# Side-chain changes in a minibinder against a virion structural protein

The target was a virion structural protein, possibly a single domain of it.

Target sequence: MPCDNQVGVKNIMLTFRDCDTDEVYGPISHELSSDTQPQYRTCGYENEPLPGGYVRRSVSNEQIELTIVRNLGIPLSLYQGCASIDIQIEHFNGLVYSAVDGTGTGAETSDGHEVTMTLIYREIDELLPAGTLDTTVSLAA

Starting binder sequence: SISLRFLLLFYYRYFKYRGKMSKKEIEKVVEFIVKFYEENVEKDSPYTAEEVREMLYEAFEKGPEYLLELINLLN

Predicted structure:
Amino acid sequence: MPCDNQVGVKNIMLTFRDCDTDEVYGPISHELSSDTQPQYRTCGYENEPLPGGYVRRSVSNEQIELTIVRNLGIPLSLYQGCASIDIQIEHFNGLVYSAVDGTGTGAETSDGHEVTMTLIYREIDELLPAGTLDTTVSLAA
Amino acid sequence: SISLRFLLLFYYRYFKYRGKMSKKEIEKVVEFIVKFYEENVEKDSPYTAEEVREMLYEAFEKGPEYLLELINLLN
């Protein structure tokens, strides 16, 4: 492969729960900003095979950093730390990062259309297709 | 666009984190998934939306791993 960011992001889905009102926004799909990739700060503790062709690796005190195109139906403050955020990111190779009840800050990037977020979670699941750790081919769509 | 598999995986994690979900939460999530299934999957699947609804309620009663088993079944 050419020099790129390993494997691109296929899907990002977020749910926001307003910390003040408990109002829930989402789940809503989001797009990465062009030419960016999420950054994960995770430490695997244990690999656990799961049904559905996944292997779970649980980590704690972890971060997801990403820059996404903002959804205008969601108040900006919810991206910027005023919400509890659930996130799921799927990459084209089937790798999934999934976490709930995180918090963090965001800043607008150029033109007010993008938000850079640093999300902190107690636990992030890194879900690997079973074949990633051995020769077993995993998932159908 | 997201797949049913992606959606089930999302709710697997949510359910696992919460440990237990209220009947109201379960109903909201099941109806959301069933609506997605009706609109995007049902015409190409051997299972009706009603069958999927029943499978989802059973999964939420049994535990989060049962949502993952639906990925293989409803694939």

All structures and binding effects described here were predicted by computation, and none was measured.

## Design 1: I2->A and R13->T

For I2->A with R13->T, binding was predicted to be about unchanged. Binder I2, in the opening loop, had rested against target N11, whereas alanine only grazed target K10 and E90. In the first helix, R13 had formed salt bridges with target E123 and D125; threonine instead hydrogen-bonded to target S98 and D125. Binder K16 took over the salt bridges, which may have offset the loss. The starting sequence remained the parent.

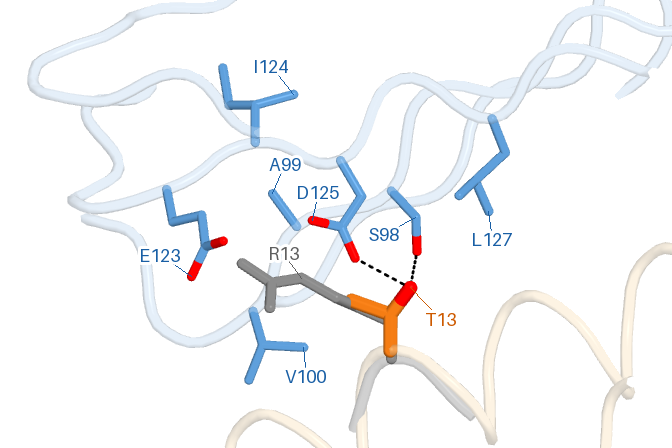
R13->T near target S98, E123 and D125, with the old side chain gray, the new one orange and target residues blue. In every panel, a dashed line is a polar contact in that particular model; the text follows the consensus of the predictions, so the two can differ.

## Design 2: R5->Y and Y17->R

With R5->Y and Y17->R, the modelled binder held the target far less firmly. Both positions lay in the first helix. R5 had paired with target E90, while Y17 had lain against target V100 and hydrogen-bonded to D101. The changes removed a positive charge at one site and an aromatic ring at the other. No reliable complex emerged to separate their effects, and both were dropped.

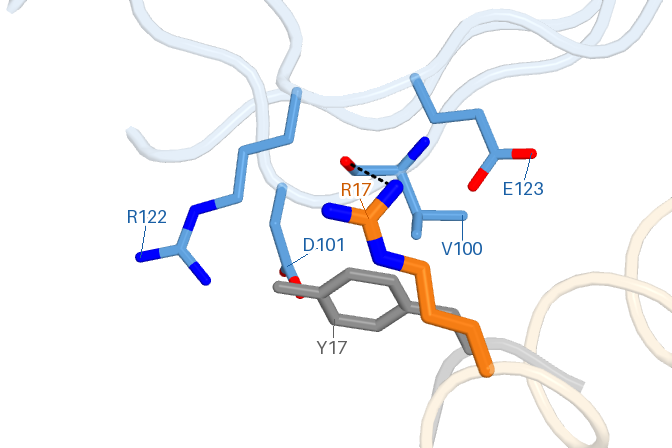
Y17->R beside target V100, D101 and R122.

## Design 3: L68->P

The L68->P variant was predicted to be a weaker binder than the parent sequence. L68, in the fourth helix, had no persistent target contact, yet the variant's placement became uncertain. Proline lacks the backbone hydrogen that a helix uses for hydrogen bonding, so it may have disturbed the binder's fold. Leucine was kept.

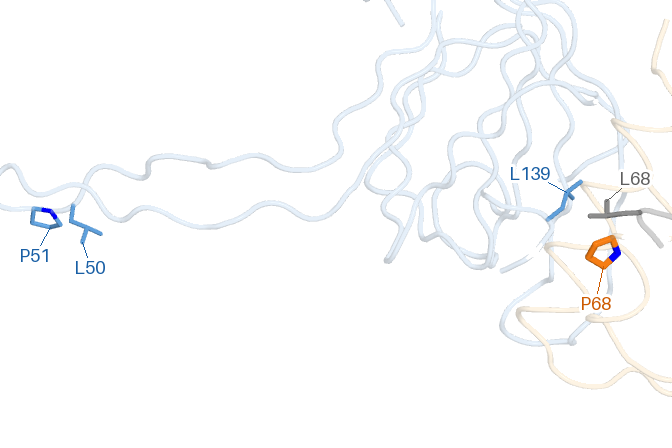
L68->P with target L50, P51 and L139.

## Design 4: Y14->Q

The computed verdict on Y14->Q was improved binding. Tyrosine at this first-helix position had only brushed target R17, D86 and V100, whereas glutamine settled against D86 and V100. A slimmer, flexible polar side chain probably fitted this partly charged patch better. Binder I2 also reached target M13, and binder R5 reached target G52 and Y54. This design became the parent sequence.

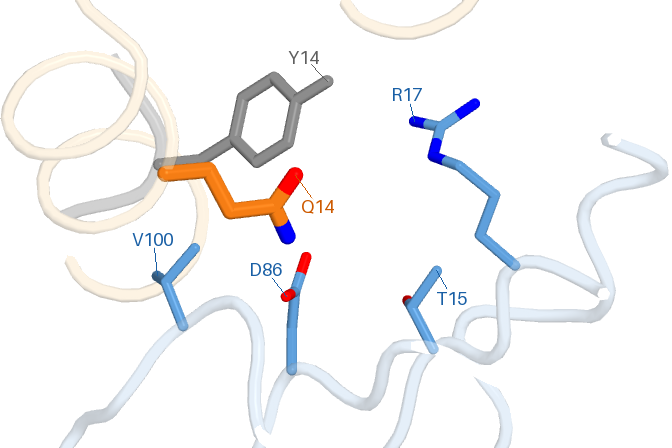
Y14->Q among target T15, R17, D86 and V100.

## Design 5: R18->Y

When R18->Y was introduced into the parent sequence, predicted binding improved. Binder R18 had formed a salt bridge with target D86, but at the price of lying near the like charge of target R17. Tyrosine hydrogen-bonded to both and packed against them and target D101. A neutral ring whose hydroxyl can donate and accept hydrogen bonds plausibly suited these mixed charges. Binder Q14 also gained a hydrogen bond to D86, and binder F10 extended onto target L14 and T15. The change was carried forward.

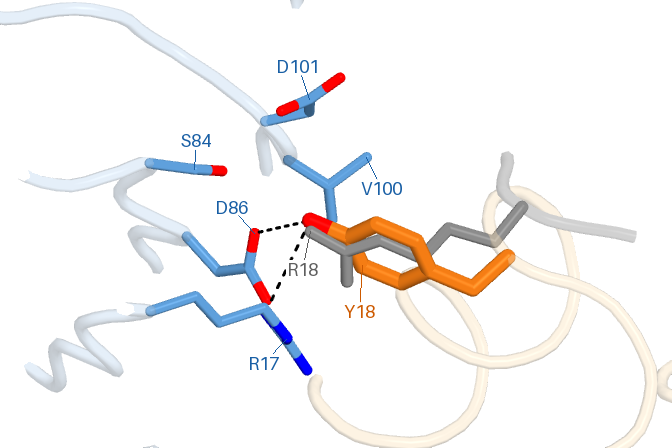
R18->Y beside target R17, D86 and D101.

## Design 6: N72->K

The prediction for N72->K was essentially no effect on binding. Neither residue at this fourth-helix position touched the target consistently, so the added charge had no evident partner. The backbone hydrogen bond between binder F10 and target Q88 disappeared without apparent cost. The parent sequence stood.

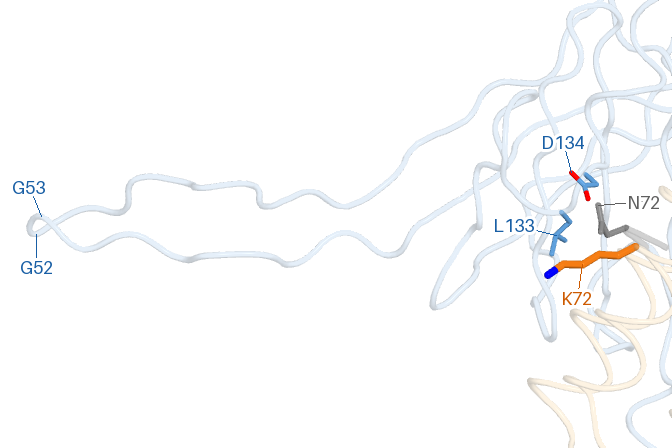
N72->K with target G52, G53 and D134.

## Design 7: I2->P and F10->I

For I2->P with F10->I, computed binding was about level with the parent sequence. Proline only skimmed target N11 and M13, where I2 had packed. F10, in the first helix, had covered target M13, L14, T15, P27 and D86 through Q88; isoleucine retained only M13, P27 and Q88. The binder shifted and its F6 reached target I89 and V96, perhaps compensating for the smaller hydrophobic side chain. Neither change was adopted.

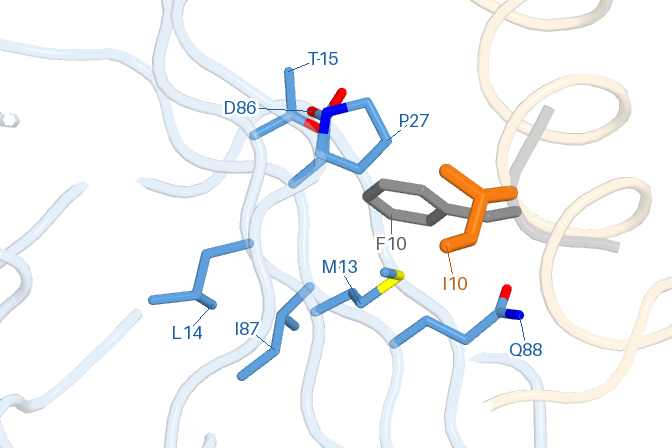
F10->I over target M13, P27, D86 and Q88.

## Design 8: F10->D

With F10->D, the binder was predicted to hold the target far less firmly, and no dependable bound structure was found. Aspartate put a short, charged group where the ring had covered target M13 and P27, next to the acidic D86. Lost hydrophobic packing and charge repulsion were both plausible causes. Since isoleucine had been tolerated in design 7, nonpolar character seemed more important than aromaticity. F10 stayed.

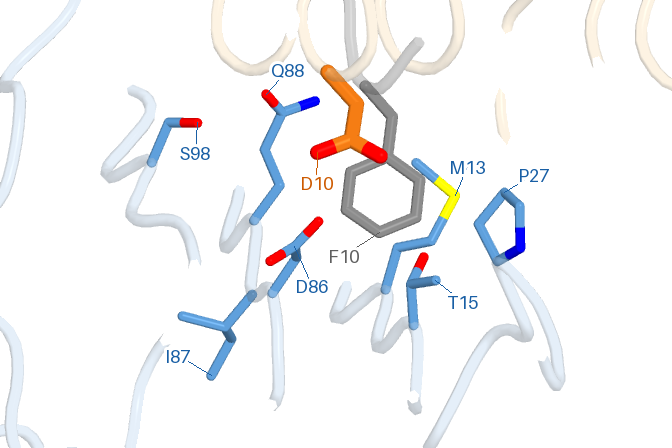
F10->D near target M13, P27 and D86.

## Design 9: K16->R and I33->H

The variant with K16->R and I33->H was a far weaker binder than the parent sequence in the prediction. Neither K16 in the first helix nor I33 in the second had held a steady target contact, and the variant could not be placed reliably. The contacts therefore offered no explanation, although histidine might have upset packing within the binder. Both changes were discarded.

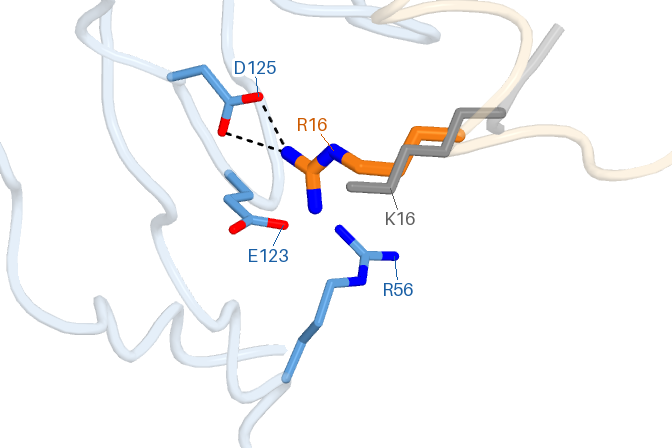
K16->R with target R56, E123 and D125.

## Design 10: F32->N and N72->K

For F32->N with N72->K, the modelled verdict was improved binding. F32, in the second helix, had leaned on target P27, which asparagine scarcely reached. K72 again had no lasting target contact, while binder Q14 gained a hydrogen bond to target T15. Because N72->K alone had been neutral on the same parent, F32->N was the likelier contributor, though it was never tried alone. Removing the ring may have let the first helix settle better. Both changes entered the parent sequence.

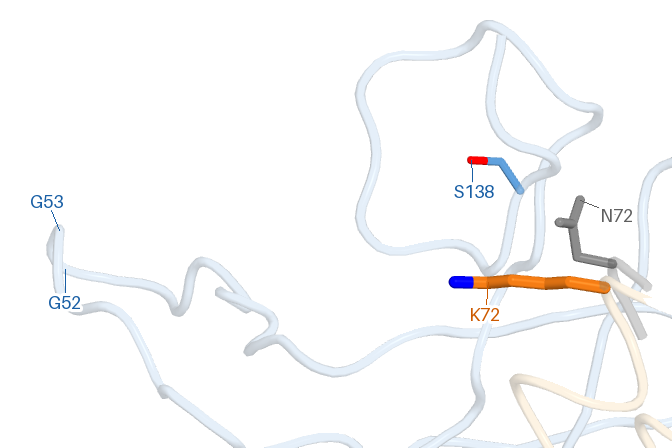
N72->K with target G52, G53 and S138.

## Design 11: K16->R and Y17->R

When K16->R and Y17->R were introduced together, predicted binding was greatly weakened. Binder R16 formed salt bridges with target E123 and D125. Binder R17 stayed against target V100 and replaced tyrosine's hydrogen bond to D101 with a salt bridge. However, the binder moved, and its F10 lost target L14, T15 and I87. The new charge pairs apparently could not make up for the lost packing, and neither change was kept.

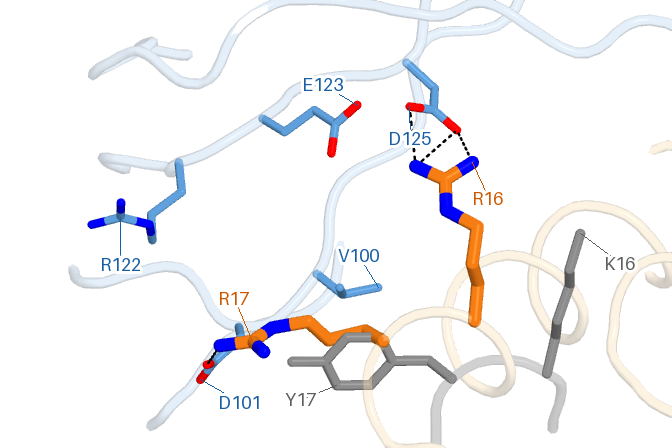
Y17->R and K16->R near target V100, D101, E123 and D125.

## Design 12: Y17->R

The computed effect of Y17->R alone was a large reduction in binding. Arginine touched target V100 and paired with D101, but it no longer packed against D101 and came close to the positive target R122. This change was thus enough to cause a large loss. The site seemed to prefer a broad, neutral ring to a flexible cation, even with an acidic partner available. Tyrosine was retained.

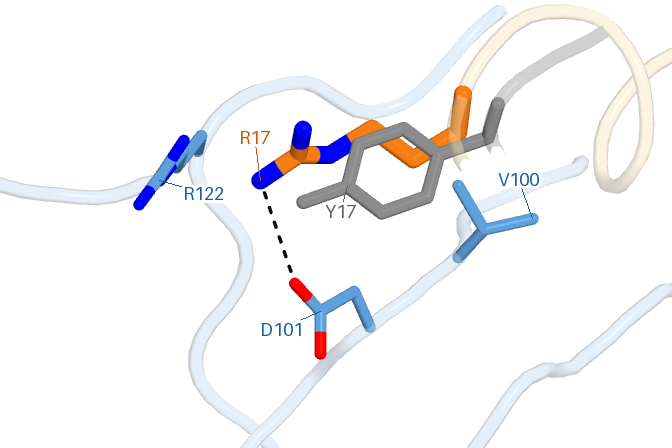
Y17->R among target V100, D101 and R122.

## Design 13: L68->A

For L68->A, binding was predicted to be essentially unchanged. Leucine had only grazed target V137, and alanine made no regular target contact. Alanine suits helices, so its tolerance suggested that proline in design 3 had done its harm through the backbone rather than through loss of the leucine side chain. The parent sequence was unaltered.

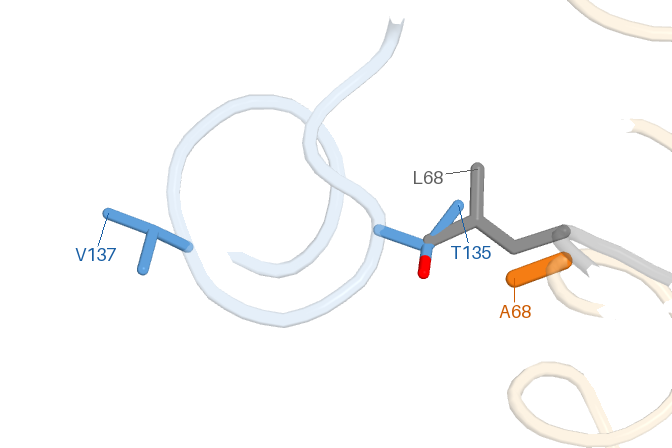
L68->A near target T135 and V137.

## Design 14: Y17->R and K23->E

With Y17->R and K23->E, the modelled binder held the target much less firmly. Position 23, in the second helix, stayed clear of the target with either charge. Binder R17 packed against target V100 and D101 and formed a salt bridge with D101, but binder Q14 lost its hydrogen bond to target T15, and Y18 lost its packing on target D86. The result resembled Y17->R alone, and both changes were dropped.

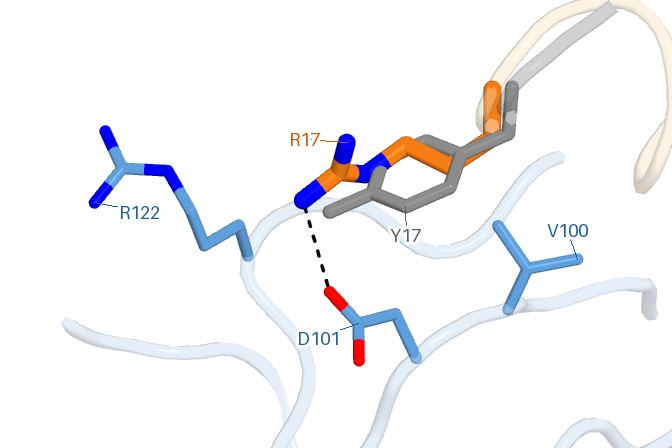
Y17->R alongside target V100, D101 and R122.

## Design 15: L9->M

The L9->M variant was expected to bind more weakly than the parent sequence. L9, in the first helix, had just brushed target Q88, while the longer methionine reached target V96 and L127. The binder shifted, gaining a hydrogen bond from its S3 to target E90, but I2 left target N11 and M13, and F10 also left M13. The new contacts probably cost more valuable ones. L9 was kept.

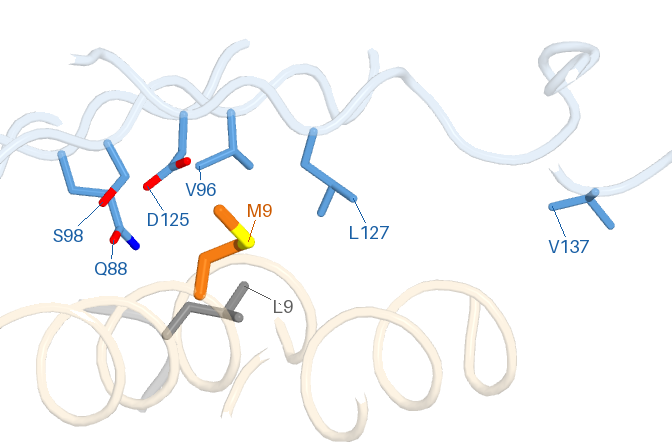
L9->M near target Q88, V96 and L127.

## Design 16: Y17->R and I33->H

The predicted verdict on Y17->R with I33->H was much worse binding. Histidine reached target P27, which I33 had not, and arginine again paired with target D101. Meanwhile binder Y11 lost P27, and binder Y18 lost its hydrogen bond to target R17 and its packing on D86. Because Y17->R alone had caused a large loss, the histidine's own effect could not be judged. Neither change was carried forward.

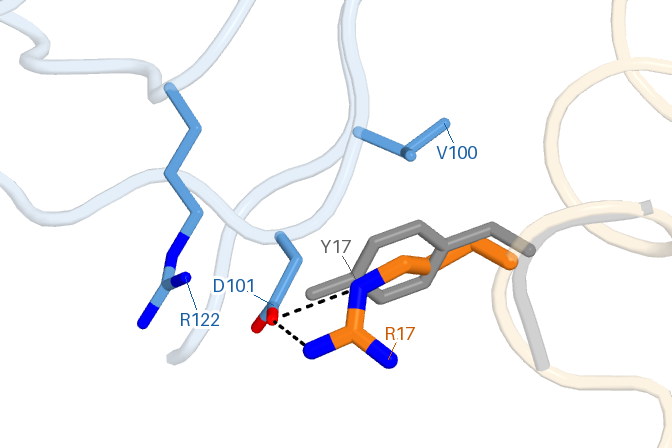
Y17->R with target V100, D101 and R122.

## Design 17: R13->A and Y17->R

When R13->A and Y17->R were introduced, computed binding fell sharply. Binder R13 had packed against target V100 and formed a salt bridge with D125, whereas alanine barely reached target S98 and V100. Binder R17 lay near target R122 and this time had no salt bridge to D101. Removing a nearby positive charge did not rescue Y17->R, and the cost of alanine itself remained unknown. The parent sequence was retained.

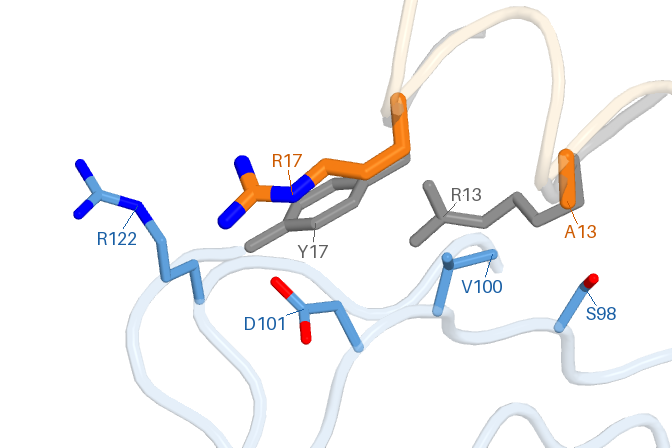
Y17->R and R13->A near target S98, V100, D101 and R122, with the old binder laid onto the new pose.

## Design 18: L7->Q

The prediction for L7->Q was a large reduction in binding. Leucine, in the first helix, had only lightly touched target M13 and P27, and glutamine held neither. The binder shifted, and its F10 lost target L14, T15 and I87. Leucine may have helped seat the helix or supported the binder's fold, roles that a polar amide would fill poorly. L7 stayed.

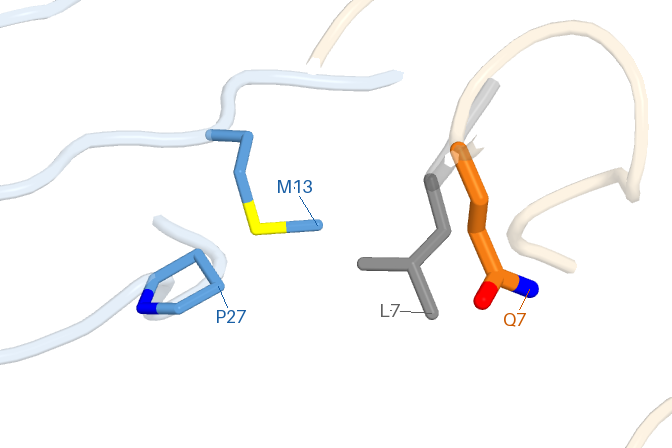
L7->Q beside target M13 and P27.

## Design 19: F6->A and Y17->N

For F6->A with Y17->N, predicted binding was far weaker than for the parent sequence, with no trustworthy bound arrangement. Binder F6 had covered target N11, M13, Q88 and E90, and Y17 had covered target V100 and D101. Small side chains would probably leave both patches uncovered, but the loss could not be divided between the changes. Both were discarded.

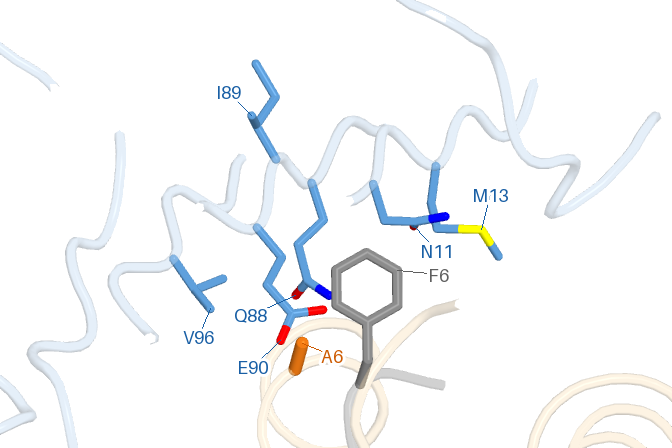
F6->A among target N11, M13, Q88 and E90.

## The final binder

The best sequence was design 10, which carried Y14->Q, R18->Y, F32->N and N72->K. It was predicted to bind far better than the starting binder, with a confidently modelled interface.

Final binder sequence: SISLRFLLLFYYRQFKYYGKMSKKEIEKVVENIVKFYEENVEKDSPYTAEEVREMLYEAFEKGPEYLLELIKLLN

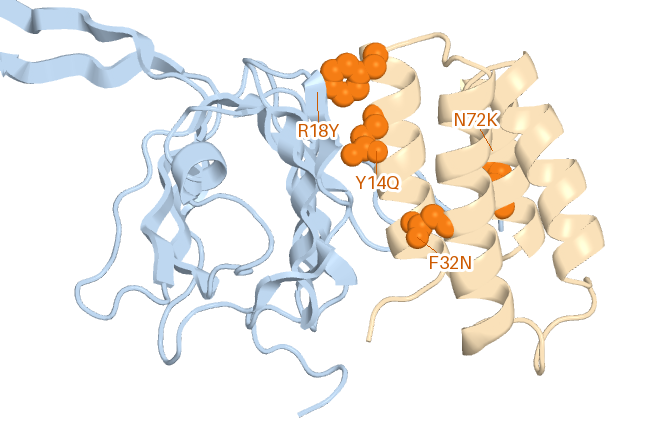
The whole final complex, with the target pale blue, the binder pale orange and side chains that differ from the start as orange spheres.

## What the target wants from a binder

The predictions favored a helix laid across the target's strands, with hydrophobic side chains toward its start. Binder F6 and F10 covered the surface around target M13 and Q88, flanked by I2 and Y11. Position 10 tolerated isoleucine, in a paired change, but not aspartate. Leucine was preferred at positions 7 and 9 despite its light contacts.

Farther along, neutral polar side chains were favored: glutamine at 14 for target T15 and D86, tyrosine at 17 for target V100 and D101, and tyrosine at 18 for target R17 and D86. Binder R13 paired with target D125, although threonine was tolerated in a design where K16 supplied the salt bridges. Asparagine at 32, tested only with K72, was preferred to phenylalanine.

The predictions argued against arginine at 17 or 18, where the target offers both positive and negative charges, and against proline at 68 in the fourth helix. They also disfavored added contacts or salt bridges that came with a loss of packing around binder F10.